# Reshaping a minibinder against a Heliobacteriaceae Se/S carrier-like protein

A tryptophan projects from a helix of the target, offering a broad aromatic face and a ring NH that can donate a hydrogen bond. The target is a putative Se/S carrier protein-like domain-containing protein from Heliobacteriaceae, possibly a single domain of it, and its partner is an 85-residue helical minibinder.

Target sequence: MEEQCPLSESYGDPKTLWRHKDYPLITFLSPQEAMAAEDRLKAETICCLVVPTPRELGEGCGLSIRIFPGDVERCRSVLGKGSIKAQFFTWNGQTAHWREIFEAPFAGAEKMLE

Starting binder: PSLEELWAGFEELLGRVAENNPVENFTEEEQFKIGSRLFGHVMLEAGLDPDEETERLVASEAFRQRIKASFDRLAAEQRARRANQ

The predicted pose of the binder on its target:
Amino acid sequence: MEEQCPLSESYGDPKTLWRHKDYPLITFLSPQEAMAAEDRLKAETICCLVVPTPRELGEGCGLSIRIFPGDVERCRSVLGKGSIKAQFFTWNGQTAHWREIFEAPFAGAEKMLE
Amino acid sequence: PSLEELWAGFEELLGRVAENNPVENFTEEEQFKIGSRLFGHVMLEAGLDPDEETERLVASEAFRQRIKASFDRLAAEQRARRANQ
Repeated sequence: MEEQCPLSESYGDPKTLWRHKDYPLITFLSPQEAMAAEDRLKAETICCLVVPTPRELGEGCGLSIRIFPGDVERCRSVLGKGSIKAQFFTWNGQTAHWREIFEAPFAGAEKMLE
Repeated sequence: PSLEELWAGFEELLGRVAENNPVENFTEEEQFKIGSRLFGHVMLEAGLDPDEETERLVASEAFRQRIKASFDRLAAEQRARRANQ
């Protein structure tokens, strides 16, 4: 499929993303923003997989993007430059809950990622 | 799982997306992209590996029209709900 990553077959393999349901998630306000985000990440050759948003992170079924742990900061930079509002979550296996990675509650916090 | 069961799972997921999102604003290409991702997820949850069969299915005109029909139906339901408020 087109989701194949050019950097590494083992590390960047989209099938690896499917198998690792505990990899970081990016959530969005709308399905259109999720699709736009997917396009931007793929344009930067970042492996990503669109998945339904886990019920813990939202009411009903939304669209989220799963990424490799090593790509979190790069994804935040790419999406921030595109002015796409997104939240990043990591799985905490000890609590069995998702935790937001960038929980700074302030206007302009995203500007520090430029 | 039968194809009918896969589509039933798809309709459930799409319905959840529509609960919080007006779908009439989606372009046909957005509908196809969203629908393809949701259907692929349903296949993976059913233990089916998205592969060459999946690529052939999602490339078909019949699949694209099936996705569009689902979005059109949901848009009509949303309009009717707003009209009955």

All structures and changes in binding described here are computed, and none has been checked by experiment.

At the outset, the binder's second helix lies against that tryptophan, target Trp18, and reaches across to target Pro31, Met35 and Leu63. The first helix and the following loop add further contacts. Each variant is built on the working design, the best one so far, and compared with it. Residues belong to the binder unless marked as the target's.

## N21S+K33T+L13K

With N21S+K33T+L13K, computed binding goes down sharply. Lys13 still meets target Pro52, but brings a charge to a nonpolar contact. In the loop, Ser21 only grazes target Pro31, where asparagine rested. Thr33 keeps target Met35 but loses the salt bridge to target Asp39, and the binder shifts. Any of these could contribute.

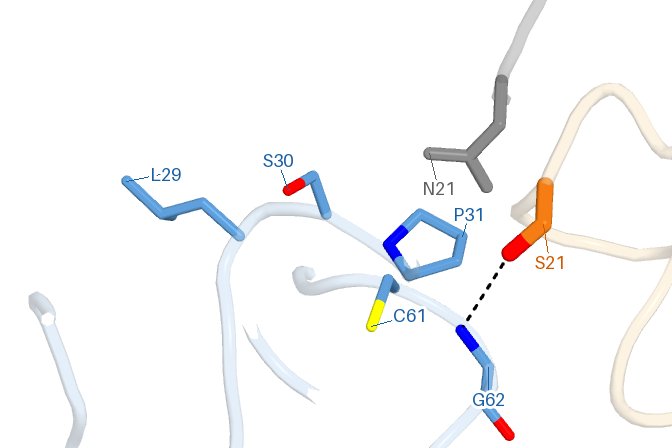
N21S near target Pro31, Cys61 and Gly62, with the old side chain gray, the new one orange and target residues blue. Only one of the repeated predictions is pictured each time, with dashes for its possible hydrogen bonds; only those that persist from model to model count as bonds in the text.

## R37K

R37K is predicted to be harmless, though no improvement, and is not kept. On the second helix, lysine preserves arginine's salt bridge to target Glu38 and contact with target Val50, and remains near the like charge of target Lys42. Either long, positive side chain seems to serve.

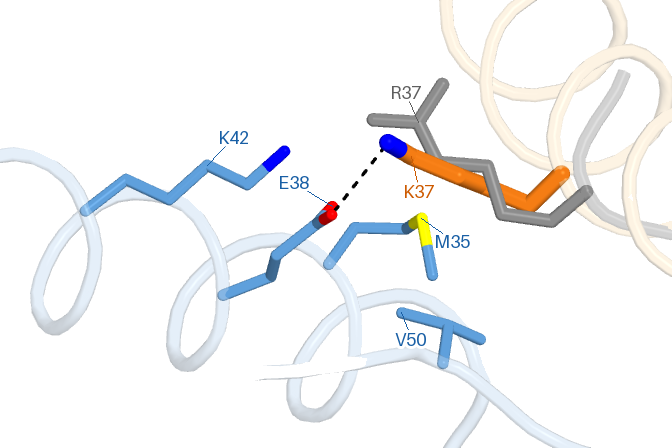
R37K among target Met35, Glu38, Lys42 and Val50.

## V17I+R37S+R79K

The variant V17I+R37S+R79K scores below the working design. Position 17 moves from target Pro31 to target Gly62 and Leu63, while Leu38 leaves that leucine as the binder shifts. Ser37 cannot form the salt bridge to target Glu38, a plausible cost. Position 79 has no lasting target contact either way.

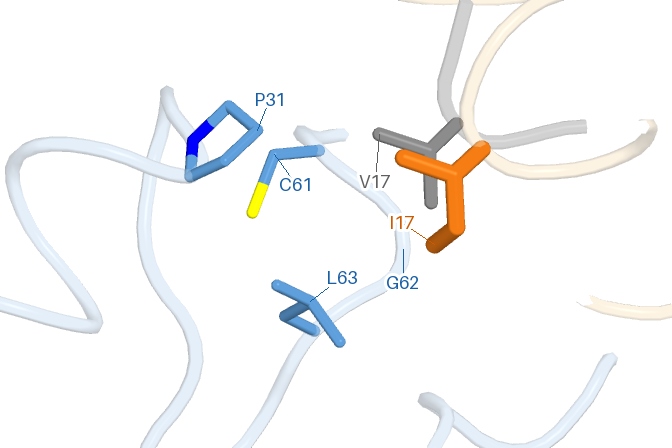
V17I beside target Pro31, Gly62 and Leu63.

## R16P+R37F+D51L

Together, R16P+R37F+D51L are predicted to be harmful. Pro16 removes a positive charge near target Arg55, but proline may disturb the first helix. Phe37 lies against target Glu38 and Val50 without pairing with the acid, and Leu51 merely brushes target Pro14 and Lys15. The binder moves, and the missing charge at 37 is again one suspect.

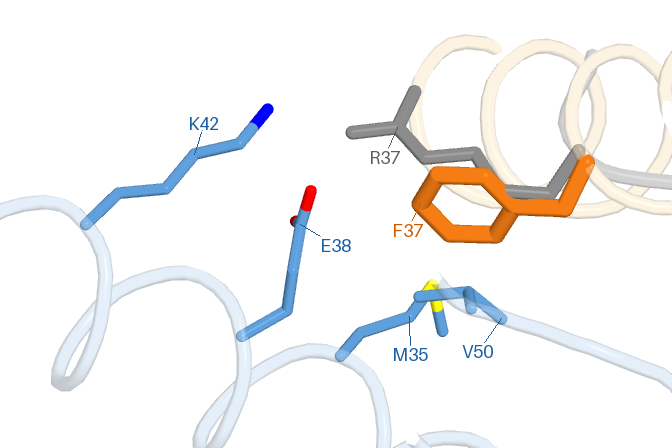
R37F with target Met35, Glu38, Lys42 and Val50.

## E30G+D49I+D51E

E30G+D49I+D51E leaves computed binding about level, so the working design stands. Gly30 gives up a faint contact with target Gln32, loop residue Ile49 gains one with target Lys15, and Glu51 finds no stable partner. The effects may be small, or may cancel.

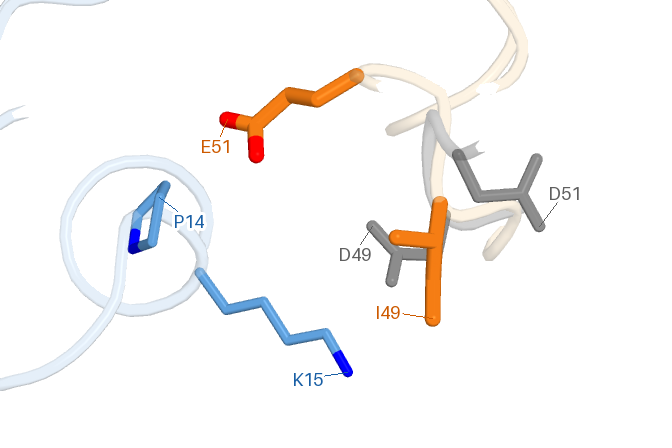
D49I and D51E near target Pro14 and Lys15, with the old binder overlaid on the new pose.

## N21T+E45L+E55W

N21T+E45L+E55W scores far below the working design. Thr21 still rests on target Pro31, but Leu45 loses glutamate's contact with target Trp18 and only skims target Lys21. Trp55 stays off the interface. The binder shifts, and a new contact between His41 and target Val51 evidently does not compensate.

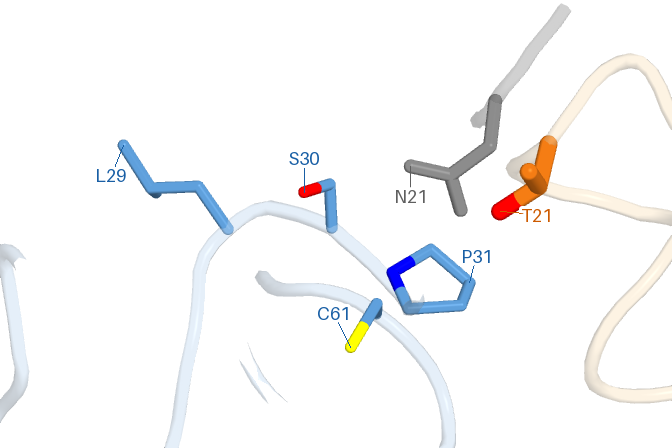
N21T beside target Leu29, Ser30, Pro31 and Cys61.

## E45V

On its own, E45V sends computed binding steeply down. Valine still touches target Trp18, so mere contact with the ring is not enough. Glutamate's reach and carboxylate probably suit this spot, and a β-branched residue may also sit less comfortably in the second helix.

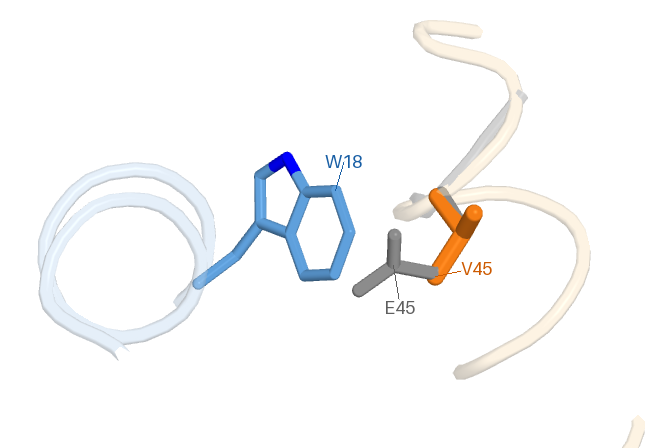
E45V against target Trp18, with the old binder superimposed on the new pose.

## L44V+E45R+D49H

L44V+E45R+D49H is predicted to be very harmful. The shorter Val44 no longer reaches target Trp18, while Arg45 stays on the ring with its charge reversed. His49 hardly meets target Lys15. In the shifted complex, Arg37 gains a salt bridge to target Asp39, but Ile34 leaves target Leu63. Given E45V, losing glutamate could explain much of the drop.

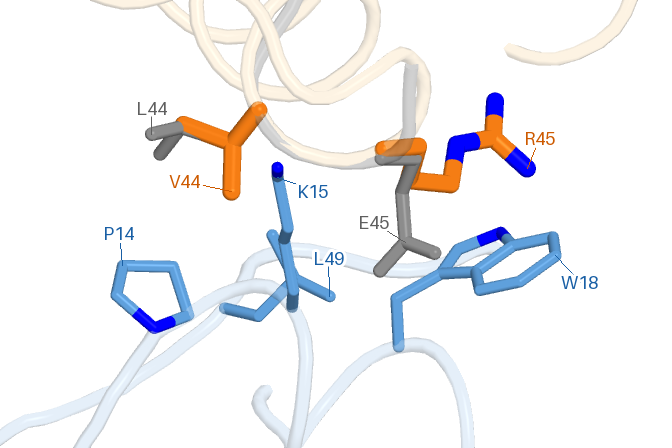
L44V and E45R near target Pro14, Lys15, Trp18 and Leu49, with the old binder overlaid on the new pose.

## R16F+I34F+E45I

After R16F+I34F+E45I, computed binding goes far down. Phe16 finds target Pro52, Phe34 keeps isoleucine's partners (target Pro31, Met35 and Leu63), and Ile45 remains on target Trp18. Yet the binder repositions, parting Phe26 from target Gln32 and Lys33 from target Asp39. Because Glu45 is also replaced, the aromatic substitutions cannot be judged separately.

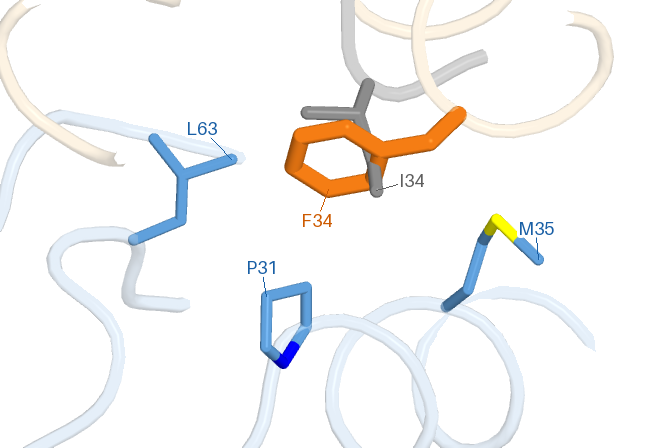
I34F against target Pro31, Met35 and Leu63.

## N21L+E30Q+E55F

The combination N21L+E30Q+E55F scores far below the working design. Locally little changes: Leu21 lies on target Pro31, Gln30 still grazes target Gln32, and Phe55 has no regular partner. However, the binder shifts and Leu38 loses target Leu63. Asparagine may help shape the loop, although it is not replaced in isolation.

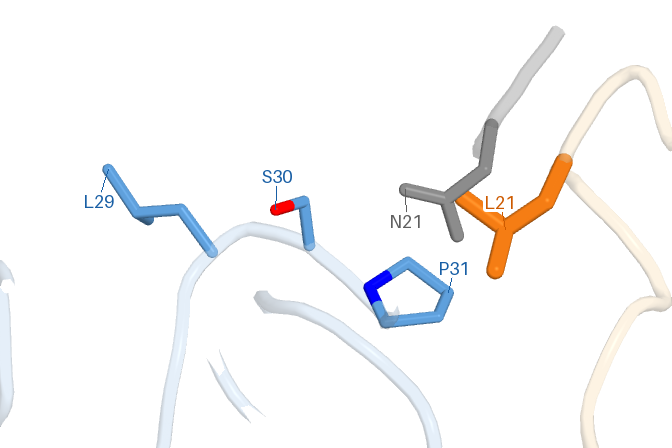
N21L next to target Leu29, Ser30 and Pro31.

## G40F

G40F is predicted to be helpful and enters the working design. Neither glycine nor phenylalanine holds a stable target contact here. Elsewhere, Asp49 gains target Lys15 and Leu38 loses target Leu63, so the contacts offer no clear explanation. Replacing a flexible glycine may steady the second helix.

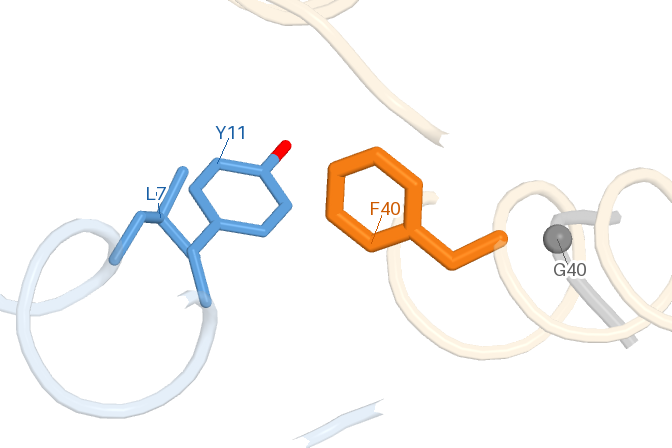
G40F with target Leu7 and Tyr11.

## E45I+D49Q+E55F

With E45I+D49Q+E55F, computed binding goes down heavily. Ile45 scarcely reaches target Trp18, and neutral Gln49 loses the salt bridge that aspartate now makes to target Lys15. Phe55 picks up target Cys5 and Leu7, but added nonpolar contact apparently cannot repay the loss of the acids.

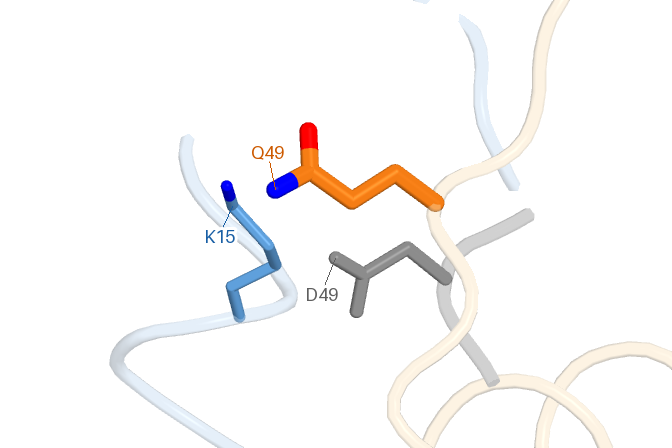
D49Q beside target Lys15.

## H41Y+P50A+D51E

H41Y+P50A+D51E scores above the working design, and all three substitutions are carried forward. Tyr41 retains target Trp18 and Pro52 and adds target Val51, as suits a larger ring on a nonpolar surface. Ala50 stays off the target, while Glu51 reaches target Pro14. Phe40 now settles against target Pro14 and Leu49, though Asp49 no longer leans on target Lys15. Tyrosine is an appealing explanation, but its share is unknown.

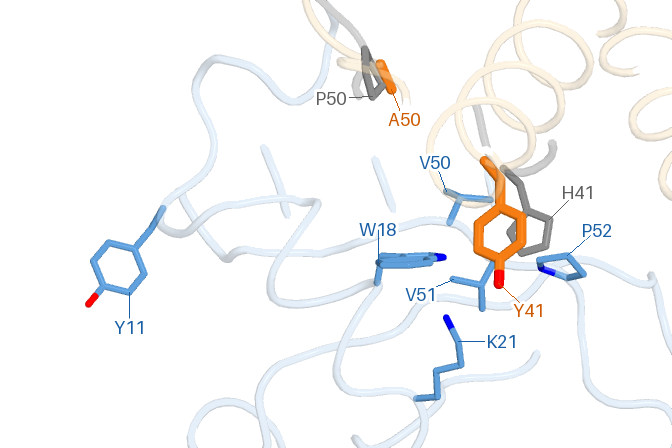
H41Y and P50A with target residues including Trp18, Val51 and Pro52.

## A8R+K33R+G47D

A8R+K33R+G47D is predicted to be harmful. Arg33 keeps lysine's contacts and adds a salt bridge to target Glu38 and a hydrogen bond to the backbone of target Met35. Asp47 pairs with target Lys15, and Arg8 has no target partner. Meanwhile Glu51 leaves target Pro14, and Glu45 loses a hydrogen bond to target Trp18 present in the working design. Those losses may outweigh the new charge pairs.

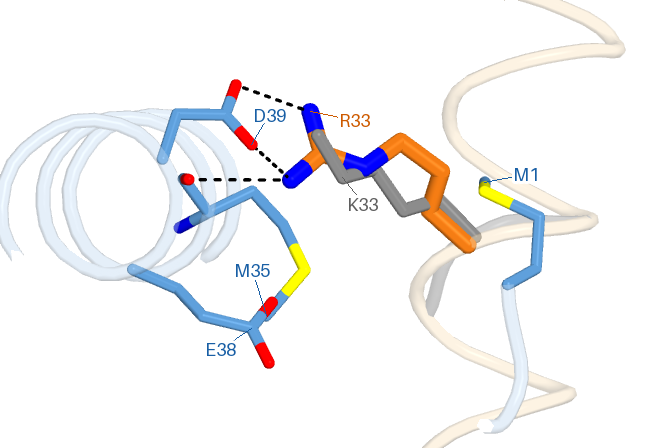
K33R near target Met35, Glu38 and Asp39.

## V17I+K33R+E51D

For V17I+K33R+E51D, computed binding goes down. Arg33 makes the same extra bonds, Ile17 touches target Gly62 as well as target Leu63, and Asp49 pairs with target Lys15. The shorter Asp51 falls away from target Pro14. That loss recurs from the previous variant, but so does arginine, leaving the cause open.

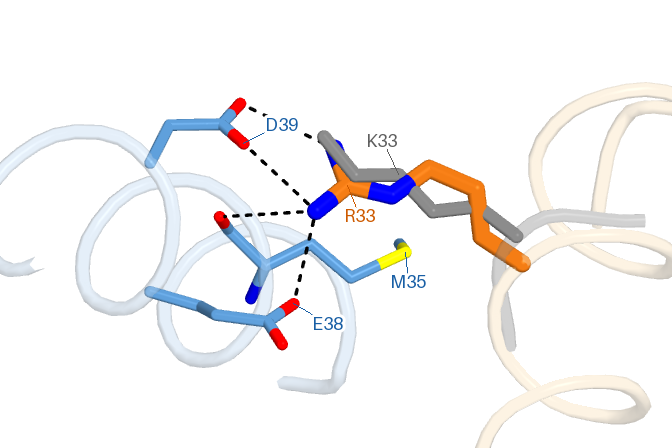
K33R alongside target Met35, Glu38 and Asp39.

## E53R

E53R scores about level with the working design and is set aside. Neither side chain engages the target from this third-helix position, which probably explains why reversing the charge is tolerated.

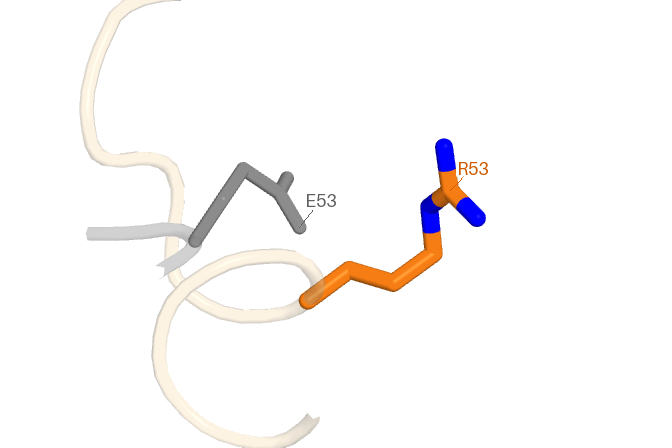
E53R with the old binder overlaid on the new pose and no target residue near enough to draw.

## E11D+S60D+E61P

With E11D+S60D+E61P, computed binding goes up, and this variant becomes the working design. None of these positions has a persistent target contact before or after, so the interface does not explain the gain. Aspartate followed by proline often favors the start of a helix, and might stabilize the fourth helix here.

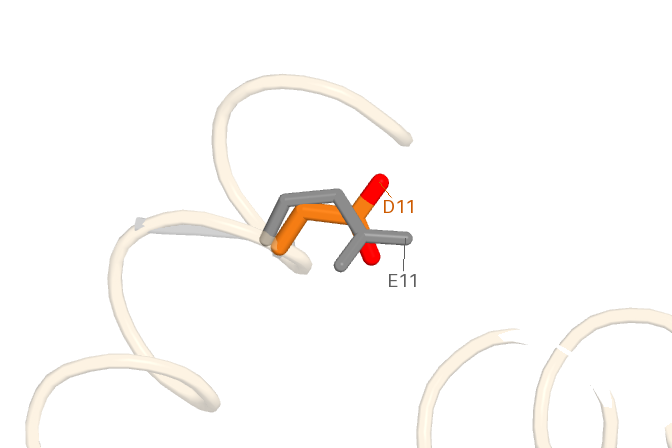
E11D, with no target residue close enough to show.

## K33Q

K33Q is predicted to be harmless but is not adopted. Glutamine keeps the contact with target Met35 while giving up the salt bridge to target Asp39. That charge pair therefore seems dispensable in this design.

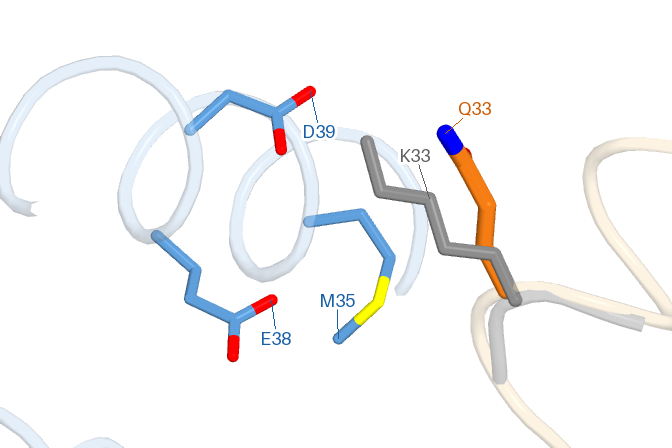
K33Q near target Met35, Glu38 and Asp39.

## E30L+K33R+E45F

E30L+K33R+E45F scores below the working design. Leu30 stays on target Gln32, and Arg33 again adds its polar bonds. Phe45 touches target Trp18 but can replace neither glutamate's hydrogen bond to that ring nor its salt bridge to target Lys21, a likely cost. Phe26 also loses target Gln32, and Ile34 loses target Met35.

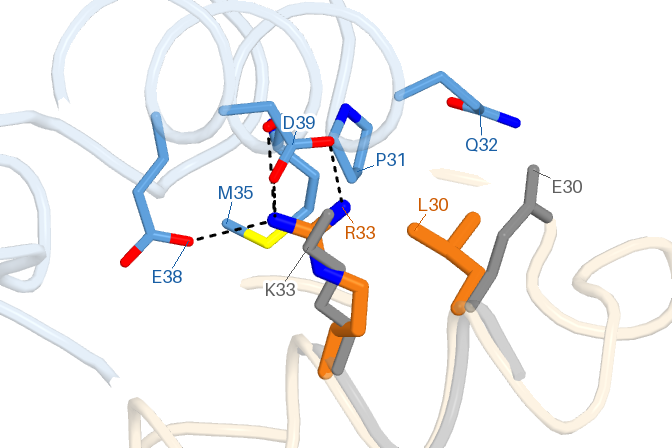
K33R and E30L with target Pro31, Gln32, Met35, Glu38 and Asp39.

## The resulting design

The best design carries E11D+G40F+H41Y+P50A+D51E+S60D+E61P. Its computed binding is far above that of the start, and its interface is predicted with confidence.

Final binder: PSLEELWAGFDELLGRVAENNPVENFTEEEQFKIGSRLFFYVMLEAGLDAEEETERLVADPAFRQRIKASFDRLAAEQRARRANQ

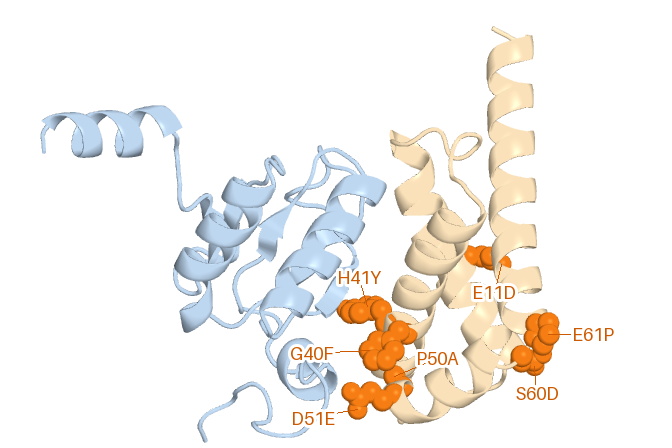
The whole final complex, with the target pale blue, the binder pale orange and side chains that differ from the start as orange spheres.

## What this target wants

The predictions most clearly favor glutamate at binder position 45, where it hydrogen-bonds to target Trp18 and pairs with target Lys21. Every variant that replaces it scores lower. Around it, they favor aromatic and aliphatic bulk: Phe40 on target Pro14 and Leu49, Tyr41 on target Trp18, Val51 and Pro52, and Leu44 beside the same tryptophan. Glu51 has the length to reach target Pro14.

Nonpolar Leu13, Val17, Phe26, Ile34 and Leu38 cover the surface formed by target Pro31, Met35, Pro52 and Leu63, while Asn21 bonds to the backbone of target Cys61. Position 37 suits arginine or lysine opposite target Glu38, and position 33 accepts lysine or glutamine against target Met35.

The predictions argue against hydrophobic or positive residues at 45. More tentatively, since these changes appear only in combinations, they disfavor replacing Asn21, removing the charge at 37, and introducing Ile17 or Arg33. Extra salt bridges do not reliably raise computed binding, whereas substitutions away from the interface sometimes do, perhaps by supporting the binder's helices.